Designing a nanobody against FdxN element excision controlling factor protein

The starting design is a nanobody: QVQLQESGGGLVQPGGSLRLSCAASGDMKRFVEVGWYRQAPGHQRELVAVKPRFLGPMYTESVKGRFTISRDNARKMVYLQMNSLKPEDTAVYYCNARKFPGLRSPGDEYDYWGQGTQVTVSS

Its target is the bacterial FdxN element excision controlling factor protein: MDCQVESYQAIAQEIINDYARYQPSLGEIELRAIADGDSYLLISFGWNGDRRVHSTIIHLRIVDGKFWIERDETEEGVTQDLLERNVPKSDIVLAFYHPEDRKLTEFANA

In silico complex, binder last:
């Protein structure tokens, strides 16, 4: 349990750090990886011309040895990044779905 | 190995429209950004439009409001809808895809380019 939690913490940190290294070819947008406790965030902010850009792209939590995906604005989902790192579906909660809707997925309810 | 192939270029009158397509031979889900660039004779290749994987589309000022970039990961396609075309839009248009570094070392990105498709707007 503790070894797996430490491994999952490293995976979460690596994922948001990897996303944060991306530099868009156009616009003045910055991506920042922020971790506090077992919460991991990727924030975008900056300017697209005169338009203010500011949003949370990814919000992952580690709760009781499982990944809770609270927010994911990526097109294919951060779930794919977790699966590619051999996180089993039973350790992933799609927290952006209502609990009743999670029962219809192959992922964990809680 | 990813290959990109553009199509949809041609000759059009000012004010007309064209839709460029770019077919990818690989999994587009791992590209952090897809885009269109163009190069007119005697000029450097310039950015036209990009669609980041997890941000909205972005356009250079000269095409904003006239061009729309989109991607269809299921069909492995990138599109550029070009409306209200002007003679200064005449160029060879190139599809570009940048692979997500993911688990790779920082700063290592893979750029993939198509062969280009000619767009000519008659003056």
């Amino acid at each position: 349990m503790d070894c797996q939690v430490e491994s999952y913490q490293a995976i979460a940190q690596e994922i948001i750090n990897d996303y944060a290294r991306y530099q868009p070819s156009l616009g003045e947008i910055e991506l920042r990886a922020i971790a506090d406790g077992d919460s991991y965030l990727l924030i975008s902010f900056g300017w697209n011309g005169d338009r203010r850009v500011h949003s949370t792209i990814i919000h992952l939590r580690i709760v009781d040895g499982k990944f809770w995906i609270e927010r994911d604005e990526t097109e294919e989902g951060v779930t794919q990044d977790l699966l590619e790192r051999n996180v089993p579906k039973s350790d992933i909660v799609l927290a952006f779905y209502h609990p009743e809707d999670r029962k219809l997925t192959e992922f964990a309810n809680a | 190995q990813v290959q990109l192939q553009e199509s949809g270029g041609g000759l059009v009158q000012p004010g007309g429209s064209l839709r460029l397509s770019c077919a990818a031979s690989g999994d587009m889900k791992r590209f952090v950004e897809v885009g269109w660039y163009r190069q007119a004779p005697g000029h450097q290749r310039e950015l036209v439009a990009v669609k980041p994987r997890f941000l909205g589309p972005m356009y250079t000022e000269s095409v904003k409001g006239r061009f729309t970039i989109s991607r269809d990961n299921a069909r492995k396609m990138v599109y550029l809808q070009m409306n209200s075309l002007k003679p200064e839009d005449t160029a060879v248009y190139y599809c570009n895809a940048r692979k997500f570094p993911g688990l790779r070392s920082p700063g290592d990105e893979y750029d993939y380019w198509g062969q280009g498709t000619q767009v000519t707007v008659s003056s």

The binder's CDR2 loop lies on a largely hydrophobic patch that includes target Tyr19, Tyr22 and Leu26, with CDR1 and CDR3 adding contacts alongside. All structures here are computed, so every binding effect is a prediction rather than a measurement. Numbering is sequential along each chain, and residues are the binder's unless marked as the target's. Each mutant is compared with the template, the best design so far.

1. Phe54 nestles among target Tyr19, Tyr22, Leu31, Ile57 and Thr74, and Met58 rests on target Pro24 and Leu26. Is p.Phe54Val/p.Met58Tyr bad news for binding? Result: Yes, predicted binding is far worse. No reliable pose emerges. Valine may underfill the pocket, and tyrosine may fit less readily than flexible methionine.

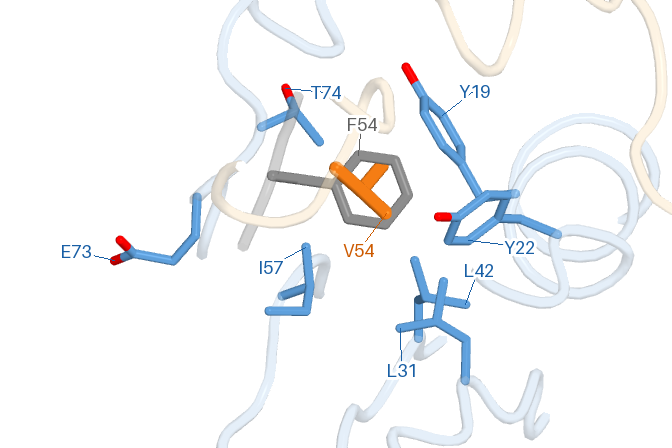
p.Phe54Val near target Tyr19, Tyr22 and Leu31, with the old side chain gray, the new one orange and target residues blue. Throughout, dashed lines are the polar contacts of just the one model drawn; the description keeps to bonds found in a majority of the models.

2. Glu33 hydrogen-bonds to target Tyr22 and Ser25, and Lys51 forms a salt bridge with target Glu75. How would you rate p.Glu33Leu/p.Lys51Met? Result: Very harmful, by prediction. The binder's placement becomes uncertain, plausibly because nonpolar side chains cannot supply those polar bonds.

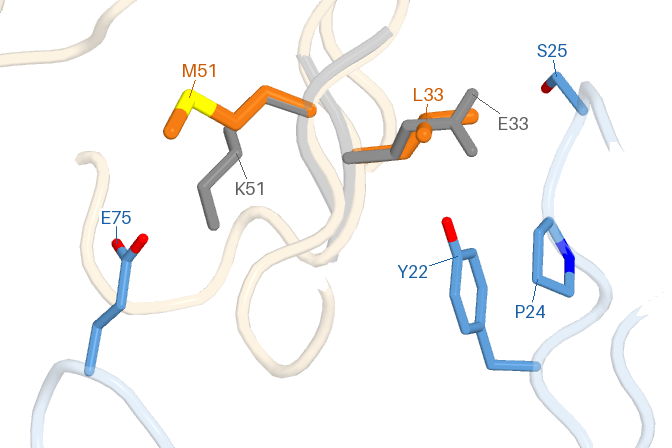
p.Glu33Leu/p.Lys51Met laid onto the template's pose, near target Tyr22, Ser25 and Glu75.

3. Gly56 has no steady partner, while Phe100 lies against target Asp18 and Tyr19. Would p.Gly56Asp/p.Phe100Leu make a stronger or weaker binder? Result: Much stronger, as modelled, and this becomes the template. Asp56 forms a salt bridge with target Arg51, and Leu100 keeps the old contacts. Val50 now meets target Leu26, and Arg53 meets target Thr74. The new charge pair probably helps, though neither replacement is tested alone.

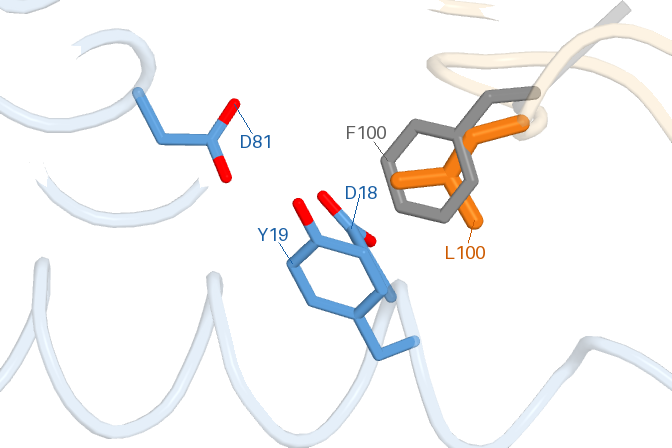
p.Phe100Leu beside target Asp18, Tyr19 and Asp81.

4. Val50 touches target Leu26, and Phe54 occupies the pocket by target Tyr19 and Tyr22. Does binding rise after p.Val50Pro/p.Phe54Ser? Result: No, predicted binding falls steeply. The complex has no dependable arrangement. Serine is probably too small and polar for the pocket, and proline may distort the backbone.

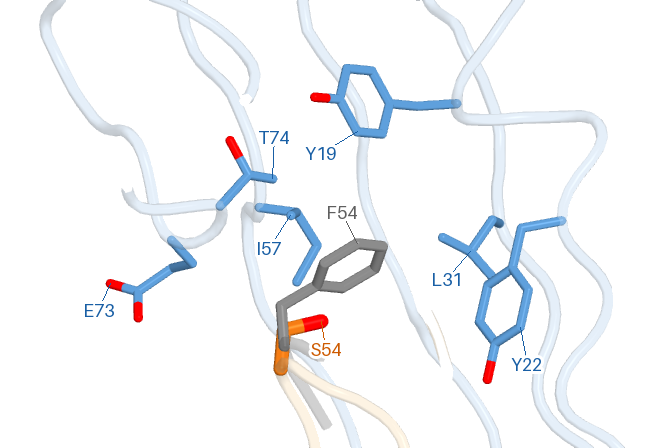
p.Phe54Ser among target Tyr19, Tyr22, Leu31 and Ile57.

5. Glu33 bonds to target Tyr22 and Ser25, whereas Arg104 has no lasting contact. Is p.Glu33Tyr/p.Arg104Val bad news? Result: Yes, very bad news for computed binding. No clear pose is found. As in mutant 2, losing the carboxylate that accepts those hydrogen bonds is a plausible cause.

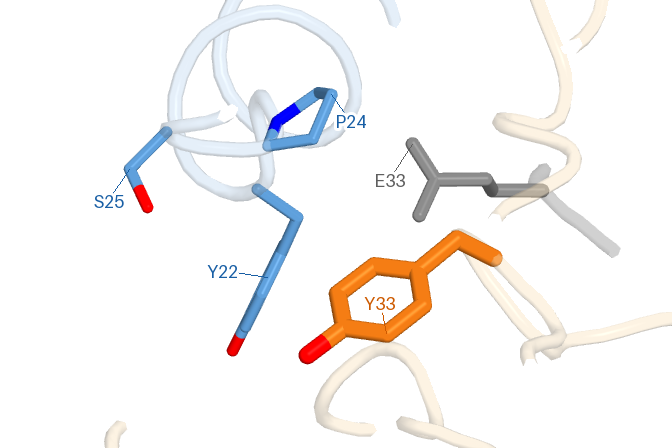
p.Glu33Tyr beside target Tyr22, Pro24 and Ser25.

6. Tyr59 grazes target Leu26, and Pro101 leans on target Arg21. How does p.Tyr59Ile/p.Pro101Asn rate? Result: Neutral, by prediction, so the template stays. Ile59 still grazes target Leu26, Asn101 only brushes target Arg21, and Arg53 leaves target Thr74. These contacts seem to matter little.

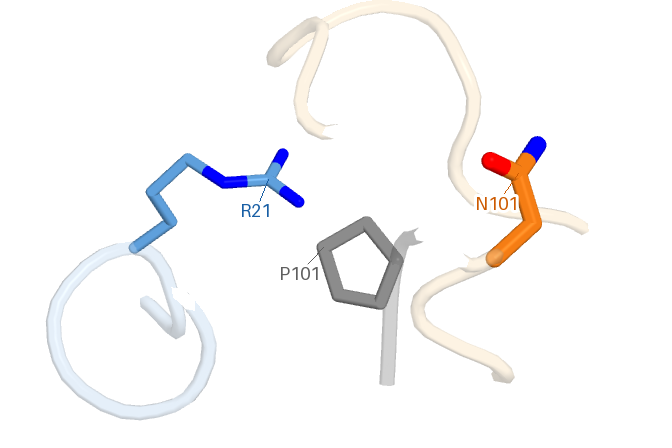
p.Pro101Asn beside target Arg21.

7. Met58 lies on target Pro24, Leu26 and Ile29, Pro101 meets target Arg21, and Arg104 has no regular partner. Would p.Met58Tyr/p.Pro101Gln/p.Arg104Gln bind more strongly or more weakly? Result: Far more weakly, as computed. Its position on the target is unresolved. Tyr58 also appears in mutant 1, which suggests, without proving, that a rigid ring fits poorly here.

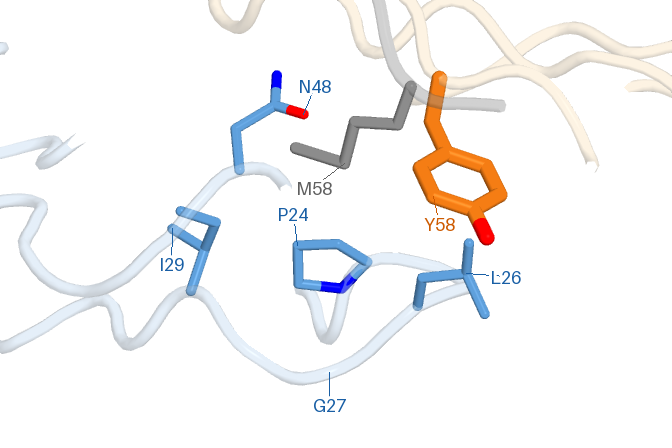
p.Met58Tyr near target Pro24, Leu26 and Ile29.

8. Val50 contacts target Leu26, and Asp56 pairs with target Arg51. Does p.Val50Gln/p.Asp56Glu raise binding? Result: No, modelled binding drops sharply. No trustworthy pose remains. Polar glutamine may suit the leucine contact poorly, while glutamate keeps the charge but may be too long.

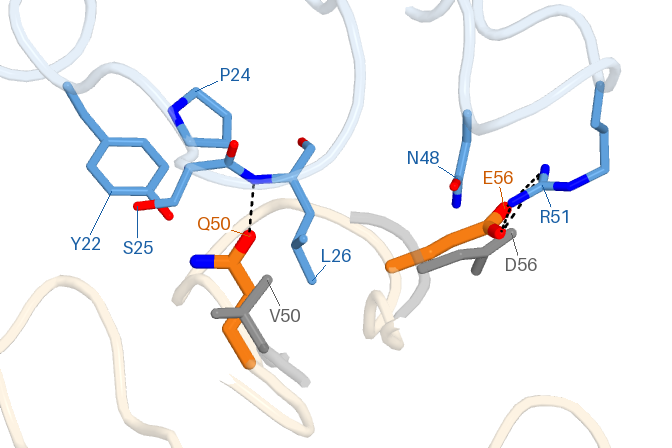
p.Val50Gln/p.Asp56Glu near target Leu26, Asn48 and Arg51.

9. Val32 touches target Tyr22, Arg98 hydrogen-bonds to target Ser25 and the backbone of target Gln23, and Pro101 meets target Arg21. Is p.Val32Pro/p.Arg98Tyr/p.Pro101Lys bad news? Result: No, it is predicted to be neither good nor bad, and the template stays. Pro32 keeps its contact, Tyr98 skims target Tyr22, and Lys101 has no steady partner. Leu100 trades target Tyr19 for Arg21, Lys29 gains target Glu76, and Arg53 loses target Thr74. The Arg98 bonds appear dispensable, or their loss is offset.

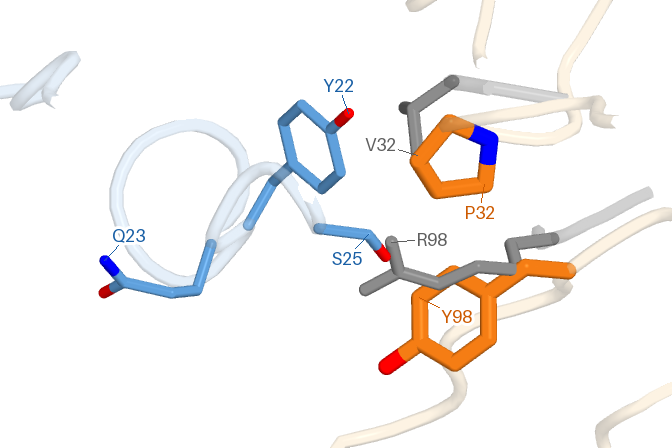
p.Val32Pro/p.Arg98Tyr beside target Tyr22, Gln23 and Ser25.

10. Val50 sits against target Leu26, and the Pro57 backbone hydrogen-bonds to target Asn48. How would you rate p.Val50Tyr/p.Pro57His? Result: Severely harmful to expected binding. The binder cannot be placed reliably. Tyrosine may crowd the site, and removing proline may loosen the loop.

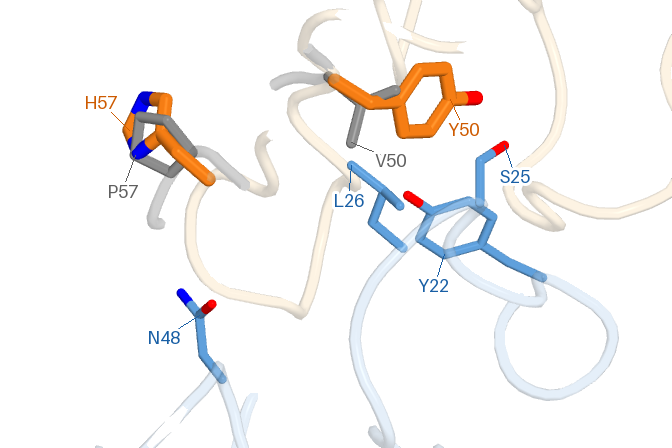
p.Val50Tyr/p.Pro57His laid onto the template's pose, near target Leu26 and Asn48.

11. Phe54 fills its pocket, and Leu55 touches target Ile29. Would p.Phe54Pro/p.Leu55Ser give a stronger or weaker binder? Result: Much weaker, by prediction. No convincing complex forms, probably because two neighbouring large hydrophobic side chains are lost together.

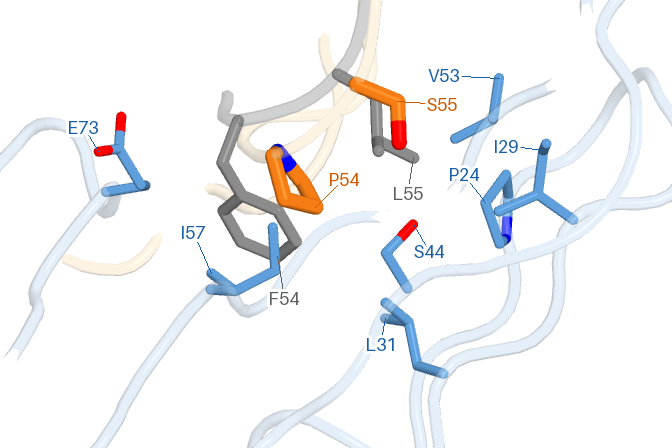
p.Phe54Pro/p.Leu55Ser near target Ile29, Leu31 and Ile57.

12. Phe54 meets target Tyr19 and Tyr22, Pro57 bonds to target Asn48, and Ser105 has no stable contact. Does binding rise after p.Phe54Leu/p.Pro57Leu/p.Ser105Gln? Result: No, computed binding falls a long way. The pose is uncertain. Leucine is hydrophobic too, so the pocket may need a ring's size and shape, although losing Pro57 could also be responsible.

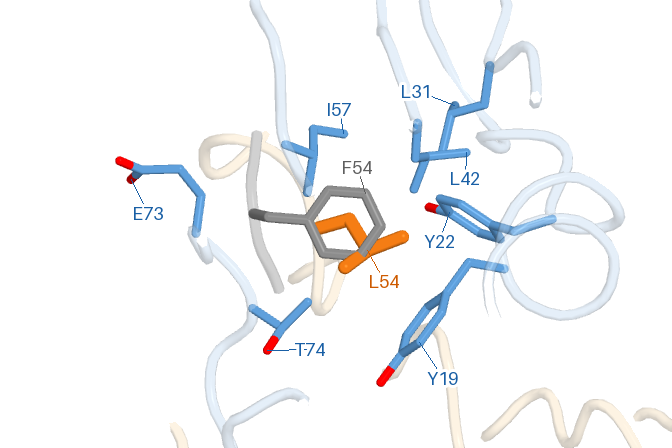
p.Phe54Leu among target Tyr19, Tyr22, Leu31 and Ile57.

13. Gly102 lightly brushes target Asp18 and Arg21, and Leu103 has no consistent partner. Is p.Gly102Ser/p.Leu103Val bad news? Result: No, it is good news for predicted binding, and both replacements enter the template. Neither new residue touches the target steadily, so contacts do not explain the gain.

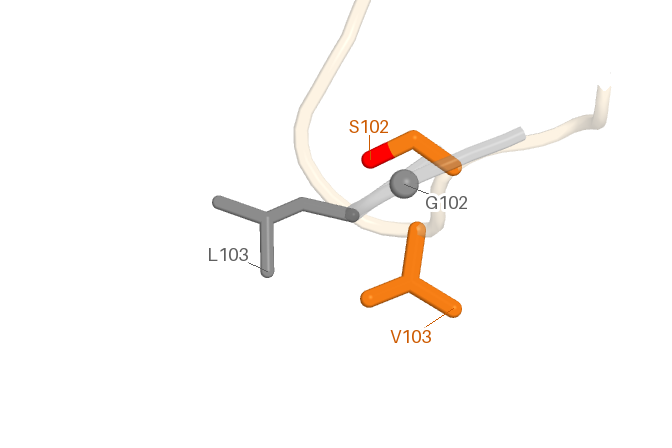
p.Gly102Ser/p.Leu103Val, with the old binder laid onto the new pose and no target residue close enough to draw.

14. Val50 rests on target Leu26, and Pro101 on target Arg21. How does p.Val50Arg/p.Pro101Trp rate? Result: Very harmful, as modelled. No settled pose appears. Every mutant altering Val50 so far fares badly, suggesting a need for a compact nonpolar residue that preserves the backbone, but bulky tryptophan may contribute.

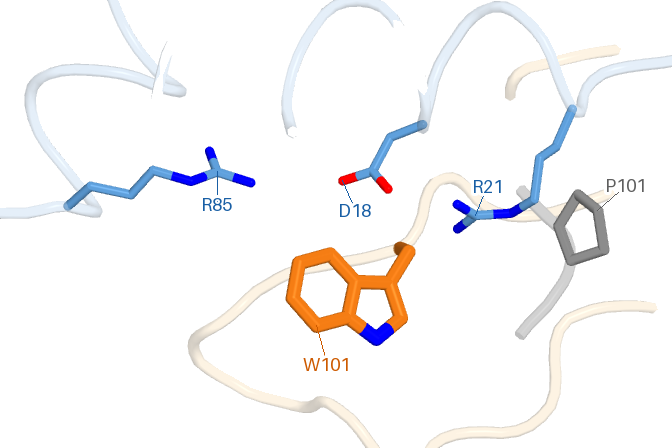
p.Pro101Trp laid onto the template's pose, near target Asp18, Arg21 and Arg85.

15. Arg30 forms salt bridges with target Asp81 and Glu84, Val32 touches target Tyr22, and Arg98 bonds to target Gln23 and Ser25. Would p.Arg30Lys/p.Val32Ile/p.Arg98Glu be stronger or weaker? Result: Stronger, by prediction, and it becomes the template. Lys30 keeps the bridge to target Glu84, Ile32 reaches both target Tyr19 and Tyr22, and Glu98 only skims target Ser25. Isoleucine's extra carbon may improve packing, though its effect is not isolated.

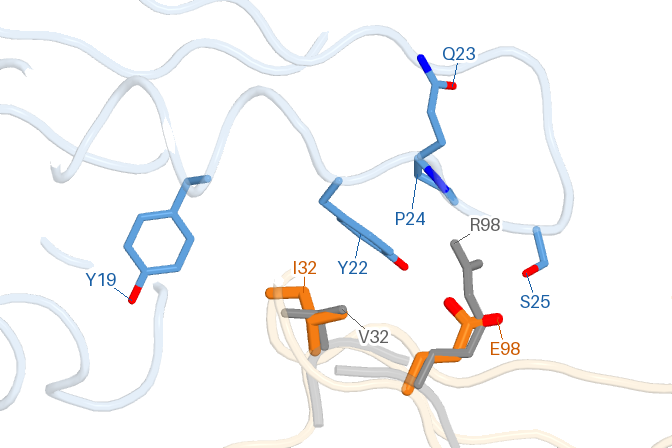
p.Val32Ile/p.Arg98Glu near target Tyr19, Tyr22 and Ser25.

16. Lys29 has no steady contact, and Pro101 now just grazes target Asp18. Does binding rise after p.Lys29Ser/p.Pro101Phe? Result: No, predicted binding falls. Contacts at those positions are unchanged, but Val103 and Arg104 lose the contacts they have in this template with target Glu14, including the Arg104 salt bridge. Phenylalanine may be shifting CDR3.

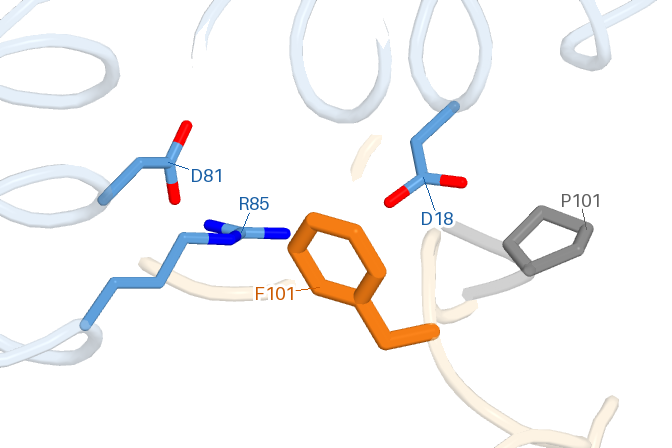
p.Pro101Phe near target Asp18, Asp81 and Arg85.

The best design overall is mutant 15, predicted to bind far better than the start. It carries p.Arg30Lys/p.Val32Ile/p.Gly56Asp/p.Arg98Glu/p.Phe100Leu/p.Gly102Ser/p.Leu103Val.

Its sequence: QVQLQESGGGLVQPGGSLRLSCAASGDMKKFIEVGWYRQAPGHQRELVAVKPRFLDPMYTESVKGRFTISRDNARKMVYLQMNSLKPEDTAVYYCNAEKLPSVRSPGDEYDYWGQGTQVTVSS

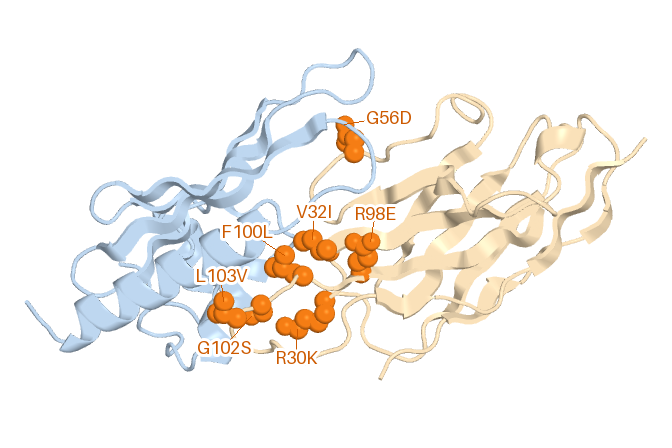
The final complex, with the target pale blue, the binder pale orange and side chains that differ from the start as orange spheres.

Because replacements always come in groups, the target's preferences at single positions are inferences. The predictions favor a hydrophobic CDR2 core: aromatic Phe54 in the pocket by target Tyr19 and Tyr22, with compact Val50, Leu55 and flexible Met58 covering target Leu26 and Ile29. Aliphatic Ile32 and Leu100 extend that packing. Around it, they favor Glu33 bonding to target Tyr22 and Ser25, a short acid at 56 facing target Arg51, Pro57 beside target Asn48, and positive charges at 30 and 104 facing target Glu84 and Glu14, respectively. They argue against shrinking Phe54, removing the Glu33 carboxylate, putting proline or larger residues at 50, and placing aromatic rings at 58 or 101.